A protein surface that mixes arginines and acidic side chains with exposed aromatic rings poses a double problem: a binder has to cover the rings while giving nearby charges partners as good as the water they lose. The target here, a peptidase from Paenibacillus, has just such a surface. All the structures below, and every verdict on whether a substitution strengthens, weakens or preserves binding, are computed rather than measured.

The target sequence: MRLTDIKRTYQAVYSLGSNCYPAQRLERYGLRPYSGVIDWMYSNSIPGLCLLLRNRFAGFMYSDHIEVDGTEFNGHNYSLLDRVYGVQSVHDFLVADQLEGIVRKYPEFQQTLQRRIARFLRNIEQAEWIFFFRLHASHEEAAALEAALASIVRHQFRLLVVNPRADRRIVELDWPLAHTCAVEAPIAWDAESDQAWNELFAGIRYEALPG

The starting design, a 94-residue minibinder: MSYSEASLDSPAERVLYRYLEAFADDLGLDSREEIDRMFDKIRDFFVAEVAEGEAEKLEGMSPAELYVELGADINVLVGQARDDDEDEAARRRR

The two are predicted to dock like this:
């Protein structure tokens, strides 16, 4: 579908990764009124993300799913991989708190995560229109992600896929997907890239569900 | 608390405060009080992430140059600070 086909008001808005970038852009445009589930996580595996969505986040980041697989952000944060879903927490656990800090903070981490999951699941049941935003997917991956979303979303949705582009232009990819718009766009943090993002998000609005 | 560049102890803090002032509208910070509150919430995380020699280099940059260098990092810190506020409110409602 075309970029003009996603320009509407939505009652829910979510980042679907692949990293922190979508949440950052949503924030700047008033399209992030609450925390999404994976906003500050890495979700490079589309099959893993599709499974996570179809399973309605069942077992996500449970102790038997997770391992510390490295560090991120100049060694300040642990990376905590969910081996089942291929999703990494990269902003939740500090290296300065050591590995014991993970054990100590894990109950609160899960409590916050379950609250965010519960909101997501309410929104996929109740919202008439949901906007999903993903950085990086191939045509096949976008089709798989759309199918996974269609399997759980009760009403209507649109998926925006942005693939990074070196120049400062937006290029619509014209993929024959019923609910997904795919574009190439610049992702740098500068005034010229921001002009492209102003065009991408122009006419996309958030309005909370009534009551 | 109201801040001025002369009152801040470190180059990194001065860079962060100047950034928040310059981009307050883009960040949805609608008053001096909101700028100061956000600064207080994220200053320690920002200072920890910026090497001292790098902070001095950043201090010489224009707002447009700072946006290129710091926009991604500061946007995460701002988003996380707002998430922390939401989480705190949710705990009180229980």
């Amino acid at each position: 579908m075309r970029l003009t086909d996603i320009k509407r008001t939505y009652q829910a808005v979510y980042s679907l990764g692949s990293n922190c970038y979508p949440a950052q852009r949503l924030e700047r445009y008033g399209l992030r009124p609450y925390s999404g589930v994976i906003d500050w996580m890495y979700s490079n595996s589309i099959p893993g993300l599709c499974l996570l969505l179809r399973n309605r986040f069942a077992g996500f980041m449970y102790s038997d799913h997770i391992e510390v697989d490295g560090t991120e952000f100049n060694g300040h944060n642990y990376s905590l991989l969910d081996r089942v879903y291929g999703v990494q927490s990269v902003h939740d656990f500090l290296v300065a708190d050591q590995l014991e800090g993970i054990v100590r903070k894990y109950p609160e981490f899960q409590q916050t995560l379950q609250r965010r999951i519960a909101r997501f699941l309410r929104n996929i049941e109740q919202a008439e229109w949901i906007f999903f935003f993903r950085l990086h997917a191939s045509h096949e991956e976008a089709a798989a992600l759309e199918a996974a979303l269609a399997s759980i979303v009760r009403h209507q949705f649109r998926l925006l896929v942005v693939n990074p582009r070196a120049d400062r232009r937006i290029v619509e990819l014209d993929w024959p997907l019923a609910h997904t718009c795919a574009v190439e766009a610049p992702i740098a943090w500068d005034a010229e890239s921001d002009q492209a993002w102003n065009e991408l998000f122009a006419g996309i609005r958030y309005e909370a569900l009534p009551g | 608390m109201s801040y001025s560049e002369a009152s801040l102890d470190s180059p990194a803090e001065r860079v962060l405060y100047r950034y928040l002032e310059a981009f307050a509208d883009d960040l949805g910070l609608d008053s001096r009080e909101e700028i100061d509150r956000m600064f207080d919430k994220i200053r320690d995380f920002f200072v920890a992430e910026v090497a001292e020699g790098e902070a001095e280099k950043l201090e010489g940059m224009s707002p447009a140059e700072l946006y290129v260098e710091l926009g991604a990092d500061i946007n995460v810190l701002v988003g996380q600070a707002r998430d922390d506020d939401e989480d705190e409110a949710a705990r009180r409602r229980r």

The starting binder meets the target mainly through its fourth helix. Each trial makes one or more substitutions in the running best, which at first is this design.

Trial 1 changes Asp83 to Ile, and the binder is predicted to fall far below the running best. From the fourth helix, the aspartate forms a salt bridge with target Arg32 and hydrogen bonds with target Ser35 and Trp40. The variant cannot be placed reliably on the target, but isoleucine can make none of those bonds, which probably explains the loss.

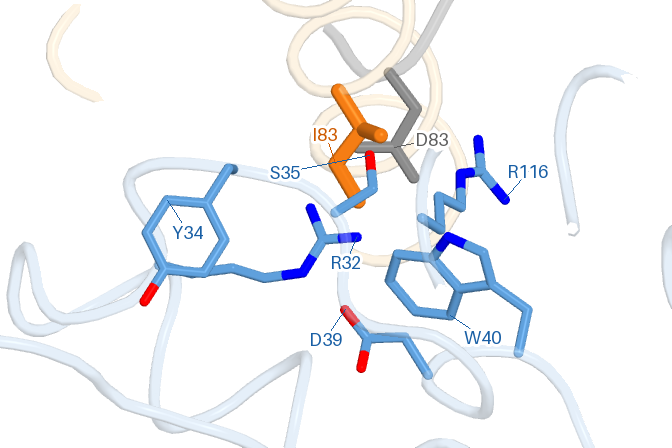
Asp83 to Ile, overlaid on the earlier pose, with the old side chain gray, the new one orange and target residues, including Arg32, Ser35 and Trp40, blue. The close-ups each come from a single predicted structure, whose polar contacts are dashed; a bond that most other predictions lack is treated as absent in the text.

Introducing Tyr67 to Asp, Asn75 to Asp and Val76 to Ile in trial 2 lowers predicted affinity. All three lie on the fourth helix: Tyr67 hydrogen bonds to target Arg28 and Asp194, while the other two touch target Gln24. The new pose is uncertain. An aspartate at 67 might be repelled by target Asp190 and Asp194, though the trial cannot isolate a cause.

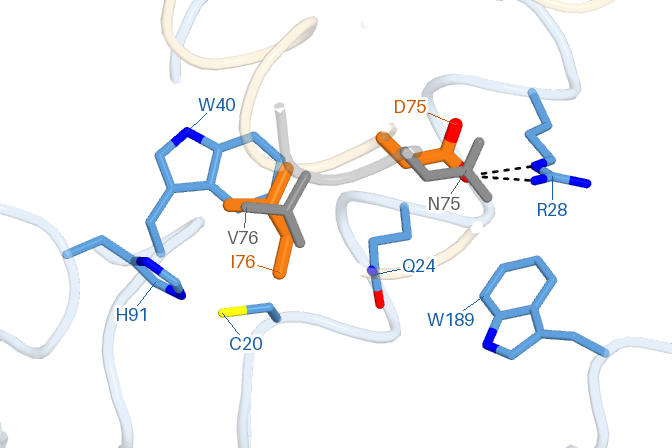
Val76 to Ile and Asn75 to Asp, near target Cys20, Gln24, Trp40 and His91.

For Glu86 to Asp in trial 3, the prediction is weaker binding than the running best. Farther along the same helix, the glutamate rests against target Tyr34, hydrogen bonds to Ser35 and pairs with Arg115 and Arg119. Aspartate keeps the charge but is one carbon shorter, so reach seems to matter, although there is no dependable pose to confirm it.

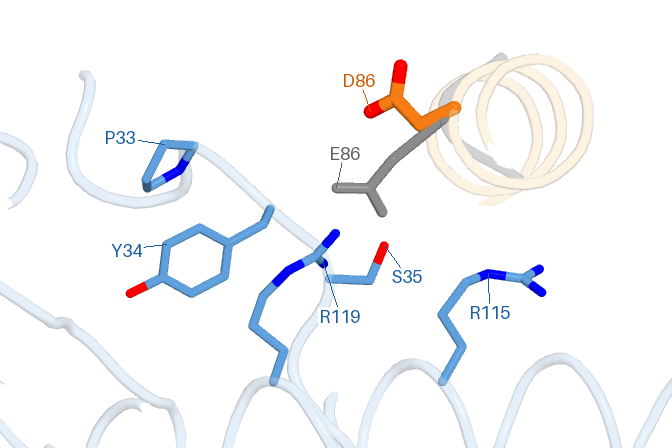
Glu86 to Asp, near target Tyr34, Ser35, Arg115 and Arg119.

With Tyr67 to Arg, Ala72 to Pro and Asp87 to Leu in place, trial 4 is predicted to underperform the running best by a wide margin. Its pose is unresolved, and each substitution is suspect. Arginine brings positive charge toward target Arg28, proline may distort the helix where its backbone bonds to target Gln24, and leucine cannot keep the salt bridges to target Arg115 and Arg116.

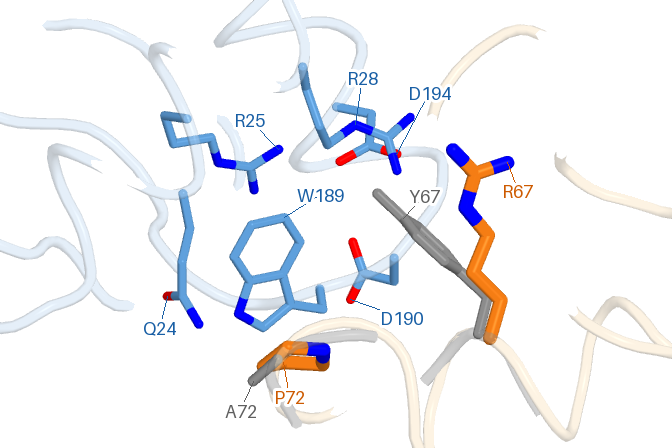
Tyr67 to Arg and Ala72 to Pro, overlaid on the earlier pose near target Gln24, Arg28, Trp189 and Asp194.

Trial 5 introduces Ala72 to Glu and Glu86 to Gln, which decreases modelled affinity. The small alanine lies against target Trp189, where a long acid may fit poorly, and glutamine at 86 lacks the charge that pairs with target Arg115 and Arg119. Either could be responsible, and the modelled complex is too uncertain to help.

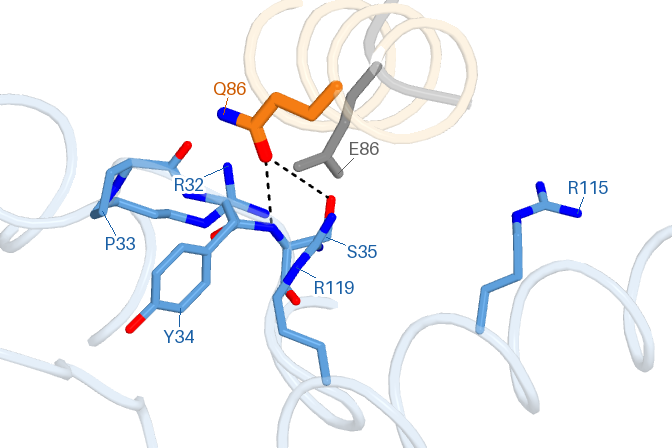
Glu86 to Gln, beside target Tyr34, Ser35, Arg115 and Arg119.

In trial 6, the substitution is Arg82 to Gln, and the computed result is much weaker binding. This fourth-helix arginine forms a salt bridge with target Glu27. No trustworthy pose emerges for the variant, but a neutral amide is plausibly a poor partner for that acid.

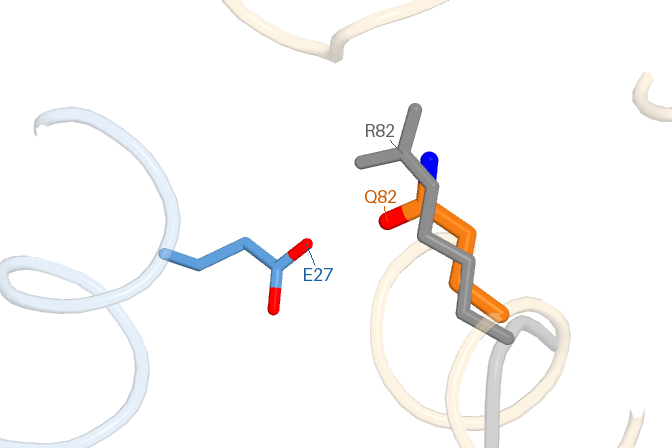
Arg82 to Gln, overlaid on the earlier pose beside target Glu27.

With Val68 to Pro, trial 7 is expected to bind far less well than the running best. The valine sits against target Asp190, and the variant has no settled placement. Proline lacks the backbone amide hydrogen that a helix uses, so the damage may lie in the shape of the fourth helix.

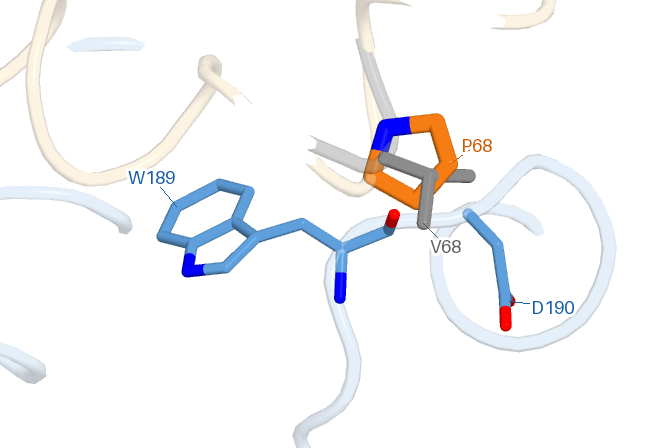
Val68 to Pro, overlaid on the earlier pose near target Trp189 and Asp190.

Introducing Gln80 to Asp in trial 8 sharply reduces predicted affinity. The glutamine extends from the fourth helix to lie against target Trp40 and His91. The new contacts cannot be read with confidence, but a short, charged side chain would likely pay a price for shedding water beside those rings.

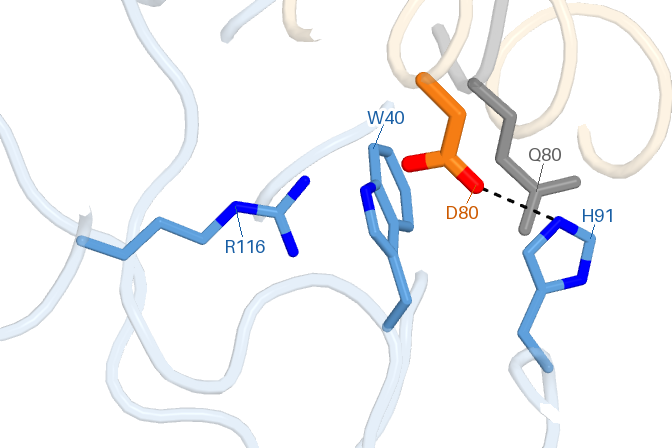
Gln80 to Asp, near target Trp40, His91 and Arg116.

Trial 9 combines Asp26 to Ala, Glu49 to Ala and Val76 to Ile, and predicted binding improves. In the first helix, position 26 gives up its salt bridge with target Arg28. In the second, where Glu49 only grazed target His76, Ala49 nestles against target Phe73 and His76 and makes a backbone hydrogen bond to Asn74. Ile76 keeps valine's contacts with target Gln24, Trp40 and His91 and also reaches Cys20.

Elsewhere, binder Phe45 meets target Leu94, and binder Leu77 meets target Phe73. Broader nonpolar contact may outweigh the lost charge pair, though no single substitution can take the credit. All three carry forward.

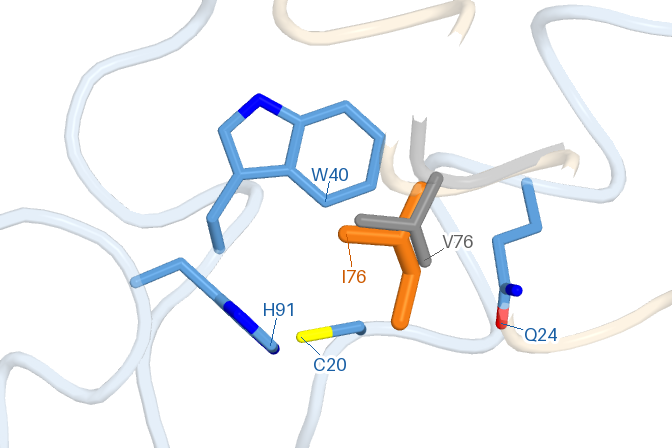
Val76 to Ile, among target Cys20, Gln24, Trp40 and His91.

With Val68 to Ala in trial 10, the binder is predicted to outperform the running best. The valine now only brushes target Trp189 and Asp190, and alanine merely brushes Trp189, so contacts do not explain the gain. Alanine favors helices more than valine does, which would also fit the result with proline. Ala68 is kept.

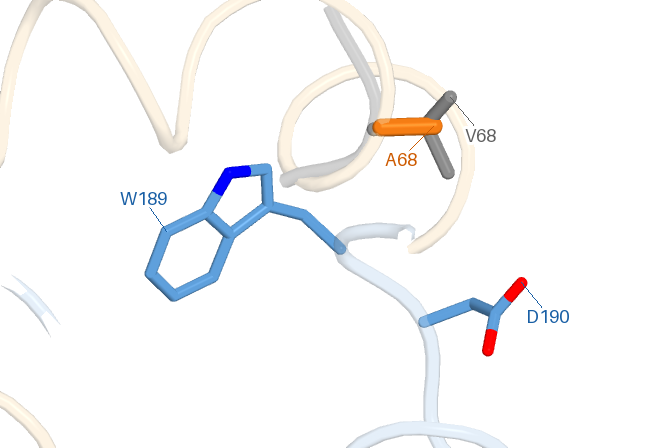
Val68 to Ala, beside target Trp189 and Asp190.

Introducing Ala26 to Asp and Asn75 to Ser in trial 11 raises computed affinity. Asp26 restores the packing and salt bridge with target Arg28. Ser75 touches target Gln24 as asparagine did and adds a hydrogen bond to it, while binder Val50 gains contact with target Phe73. Either new polar interaction could help, and both substitutions join the running best.

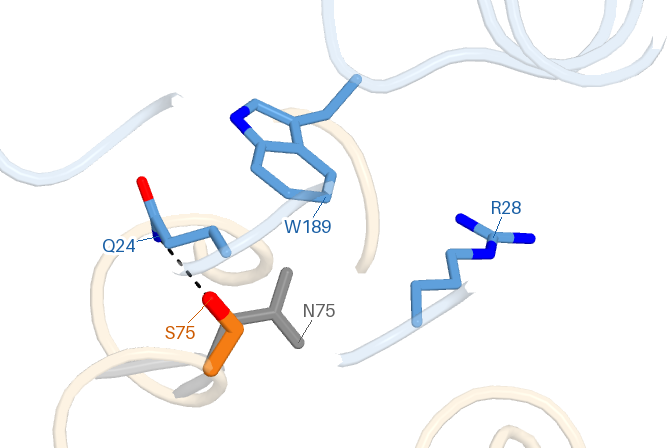
Asn75 to Ser, near target Gln24, Arg28 and Trp189.

For Ala49 to Gln and Ile76 to Phe in trial 12, the prediction is far weaker binding. Gln49 has no stable contact in place of alanine's with target Asn74 and His76. Phe76 still meets target Trp40 and His91 but loses Cys20 and Gln24, and binder Phe45 and Val50 come off target Phe73. One or both replacements may be too bulky.

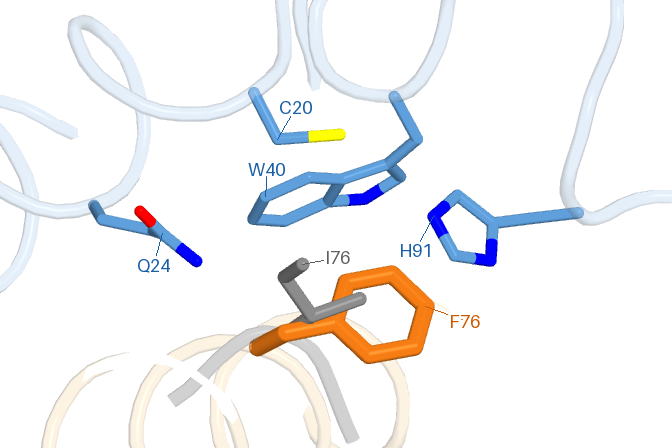
Ile76 to Phe, among target Cys20, Gln24, Trp40 and His91.

With Gly71 to Arg and Gln80 to Val, trial 13 roughly matches the running best in predicted binding. The fourth-helix glycine hardly reaches the target, whereas arginine lies on target Trp189 but approaches the like charge of Arg28. Val80 retains contact with target Trp40 while giving up the packing and backbone hydrogen bond with His91. Gains and losses may cancel, and neither substitution is kept.

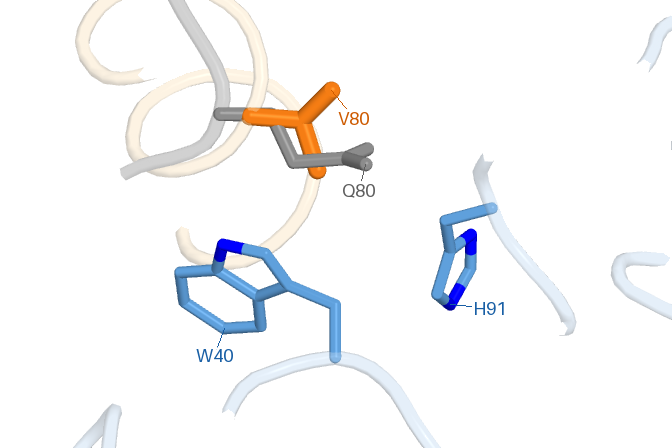
Gln80 to Val, beside target Trp40 and His91.

Introducing Tyr67 to Gly in trial 14 greatly decreases predicted affinity. Tyrosine lies against target Trp189, Asp190 and Asp194 and hydrogen bonds to Arg28 and Asp194, while glycine only skims Trp189. Binder Asp26 also loses its packing on target Arg28, and the second helix loses backbone bonds to target Asn74 and His76, suggesting that the tyrosine helps seat the whole binder.

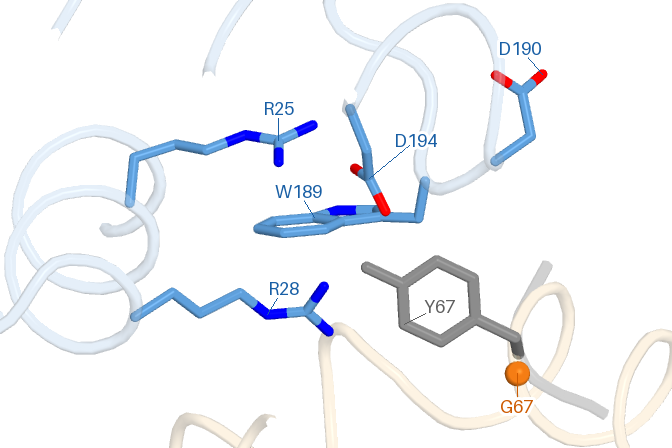
Tyr67 to Gly, near target Arg28, Trp189, Asp190 and Asp194.

Trial 15 combines Asp26 to Gly, Ala72 to Lys and Asp83 to Met, and computed binding is much weaker. The substitutions remove the acids that pair with target Arg28 and Arg32 and put a long side chain beside target Trp189. No reliable pose results. Losing Asp83 is a likely contributor given trial 1, though the other two may add to the cost.

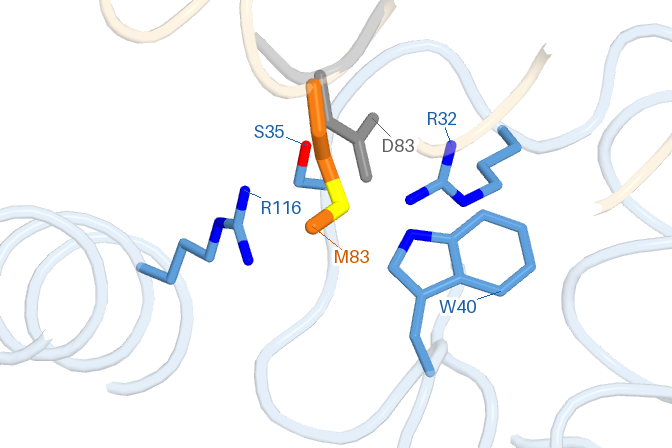
Asp83 to Met, overlaid on the earlier pose near target Arg32, Ser35 and Trp40.

With Asp87 to Phe in trial 16, the binder is predicted to trail far behind the running best. The aspartate touches target Thr112 and forms salt bridges with Arg115 and Arg116. Phenylalanine only leans on Arg115, and binder Glu86 loses its bond to the backbone of target Ser35. A ring apparently cannot stand in for the negative charge.

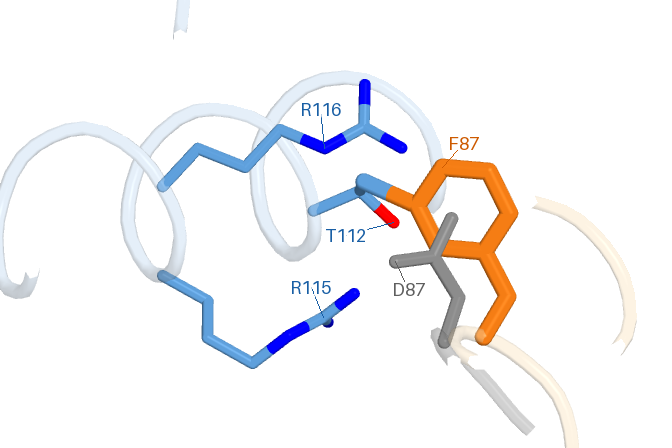
Asp87 to Phe, beside target Thr112, Arg115 and Arg116.

Introducing Arg82 to Lys in trial 17 leaves predicted affinity about the same, and the running best keeps its arginine. Lysine preserves the salt bridge with target Glu27. Set beside the large loss with glutamine, this suggests that positive charge matters more here than the group that carries it.

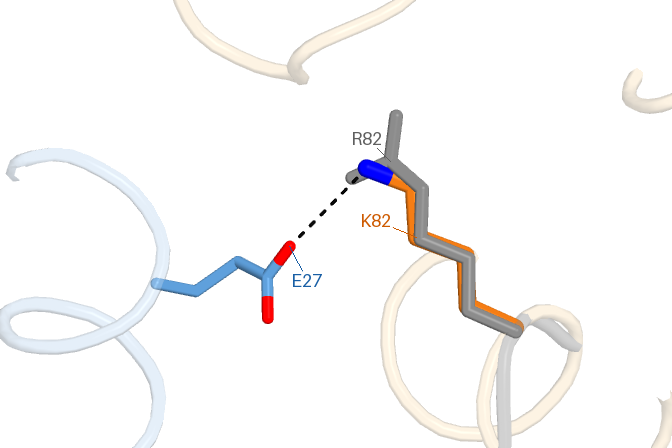
Arg82 to Lys, beside target Glu27.

For Gln80 to His and Glu86 to Asp in trial 18, the prediction is a large drop in binding. Histidine keeps glutamine's packing against target Trp40 and His91, along with the hydrogen bond to the His91 backbone. Asp86, however, holds none of glutamate's contacts with target Tyr34, Ser35 and Arg119. The shorter acid is the likelier cause, since it also hurts on its own in trial 3.

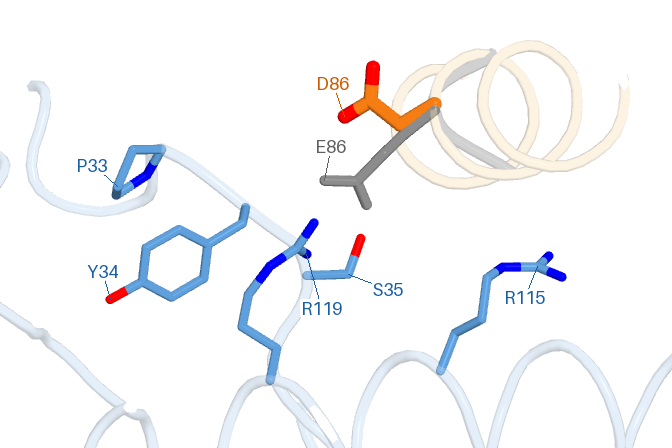
Glu86 to Asp, with target Tyr34, Ser35, Arg115 and Arg119.

The best design overall is the one from trial 11: MSYSEASLDSPAERVLYRYLEAFADDLGLDSREEIDRMFDKIRDFFVAAVAEGEAEKLEGMSPAELYAELGADISILVGQARDDDEDEAARRRR

It differs from the start by Glu49 to Ala, Val68 to Ala, Asn75 to Ser and Val76 to Ile. It is predicted to bind far better than the start, and its interface is modelled with confidence.

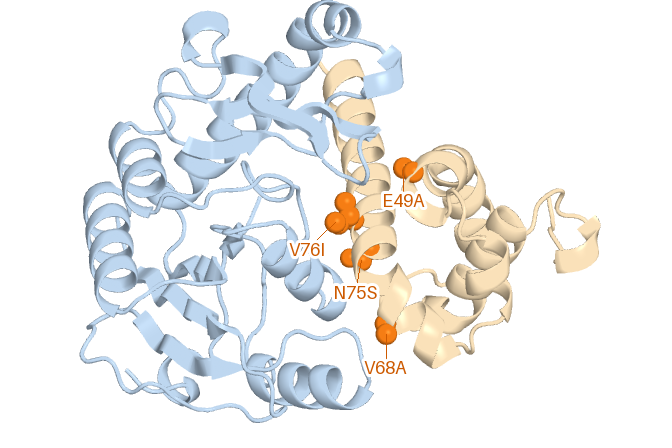
The whole final complex, with the target pale blue, the binder pale orange and the side chains that differ from the start as orange spheres.

Against this target, the predictions favor a fourth helix with well-placed charges: Asp83 for target Arg32, Ser35 and Trp40, a full-length glutamate at 86 for target Ser35 and Arg119, Asp87 for target Arg115 and Arg116, and arginine or lysine at 82 for target Glu27. They also favor Tyr67, which offers both a ring and hydrogen bonds, with a helix-friendly alanine next to it at 68.

Other preferences rest on combined substitutions and are less certain: Ile76 against target Cys20, Trp40 and His91, Ser75 for target Gln24, Asp26 for target Arg28, and a small residue at 49 where the second helix meets target Asn74 and His76. Glutamine suits binder position 80, although valine appears tolerable. The predictions argue against proline in the fourth helix, aspartate at 80, a shortened acid at 86, neutral replacements at 82, 83 or 87, removing the ring at 67, and adding bulk at 49 and 76 together.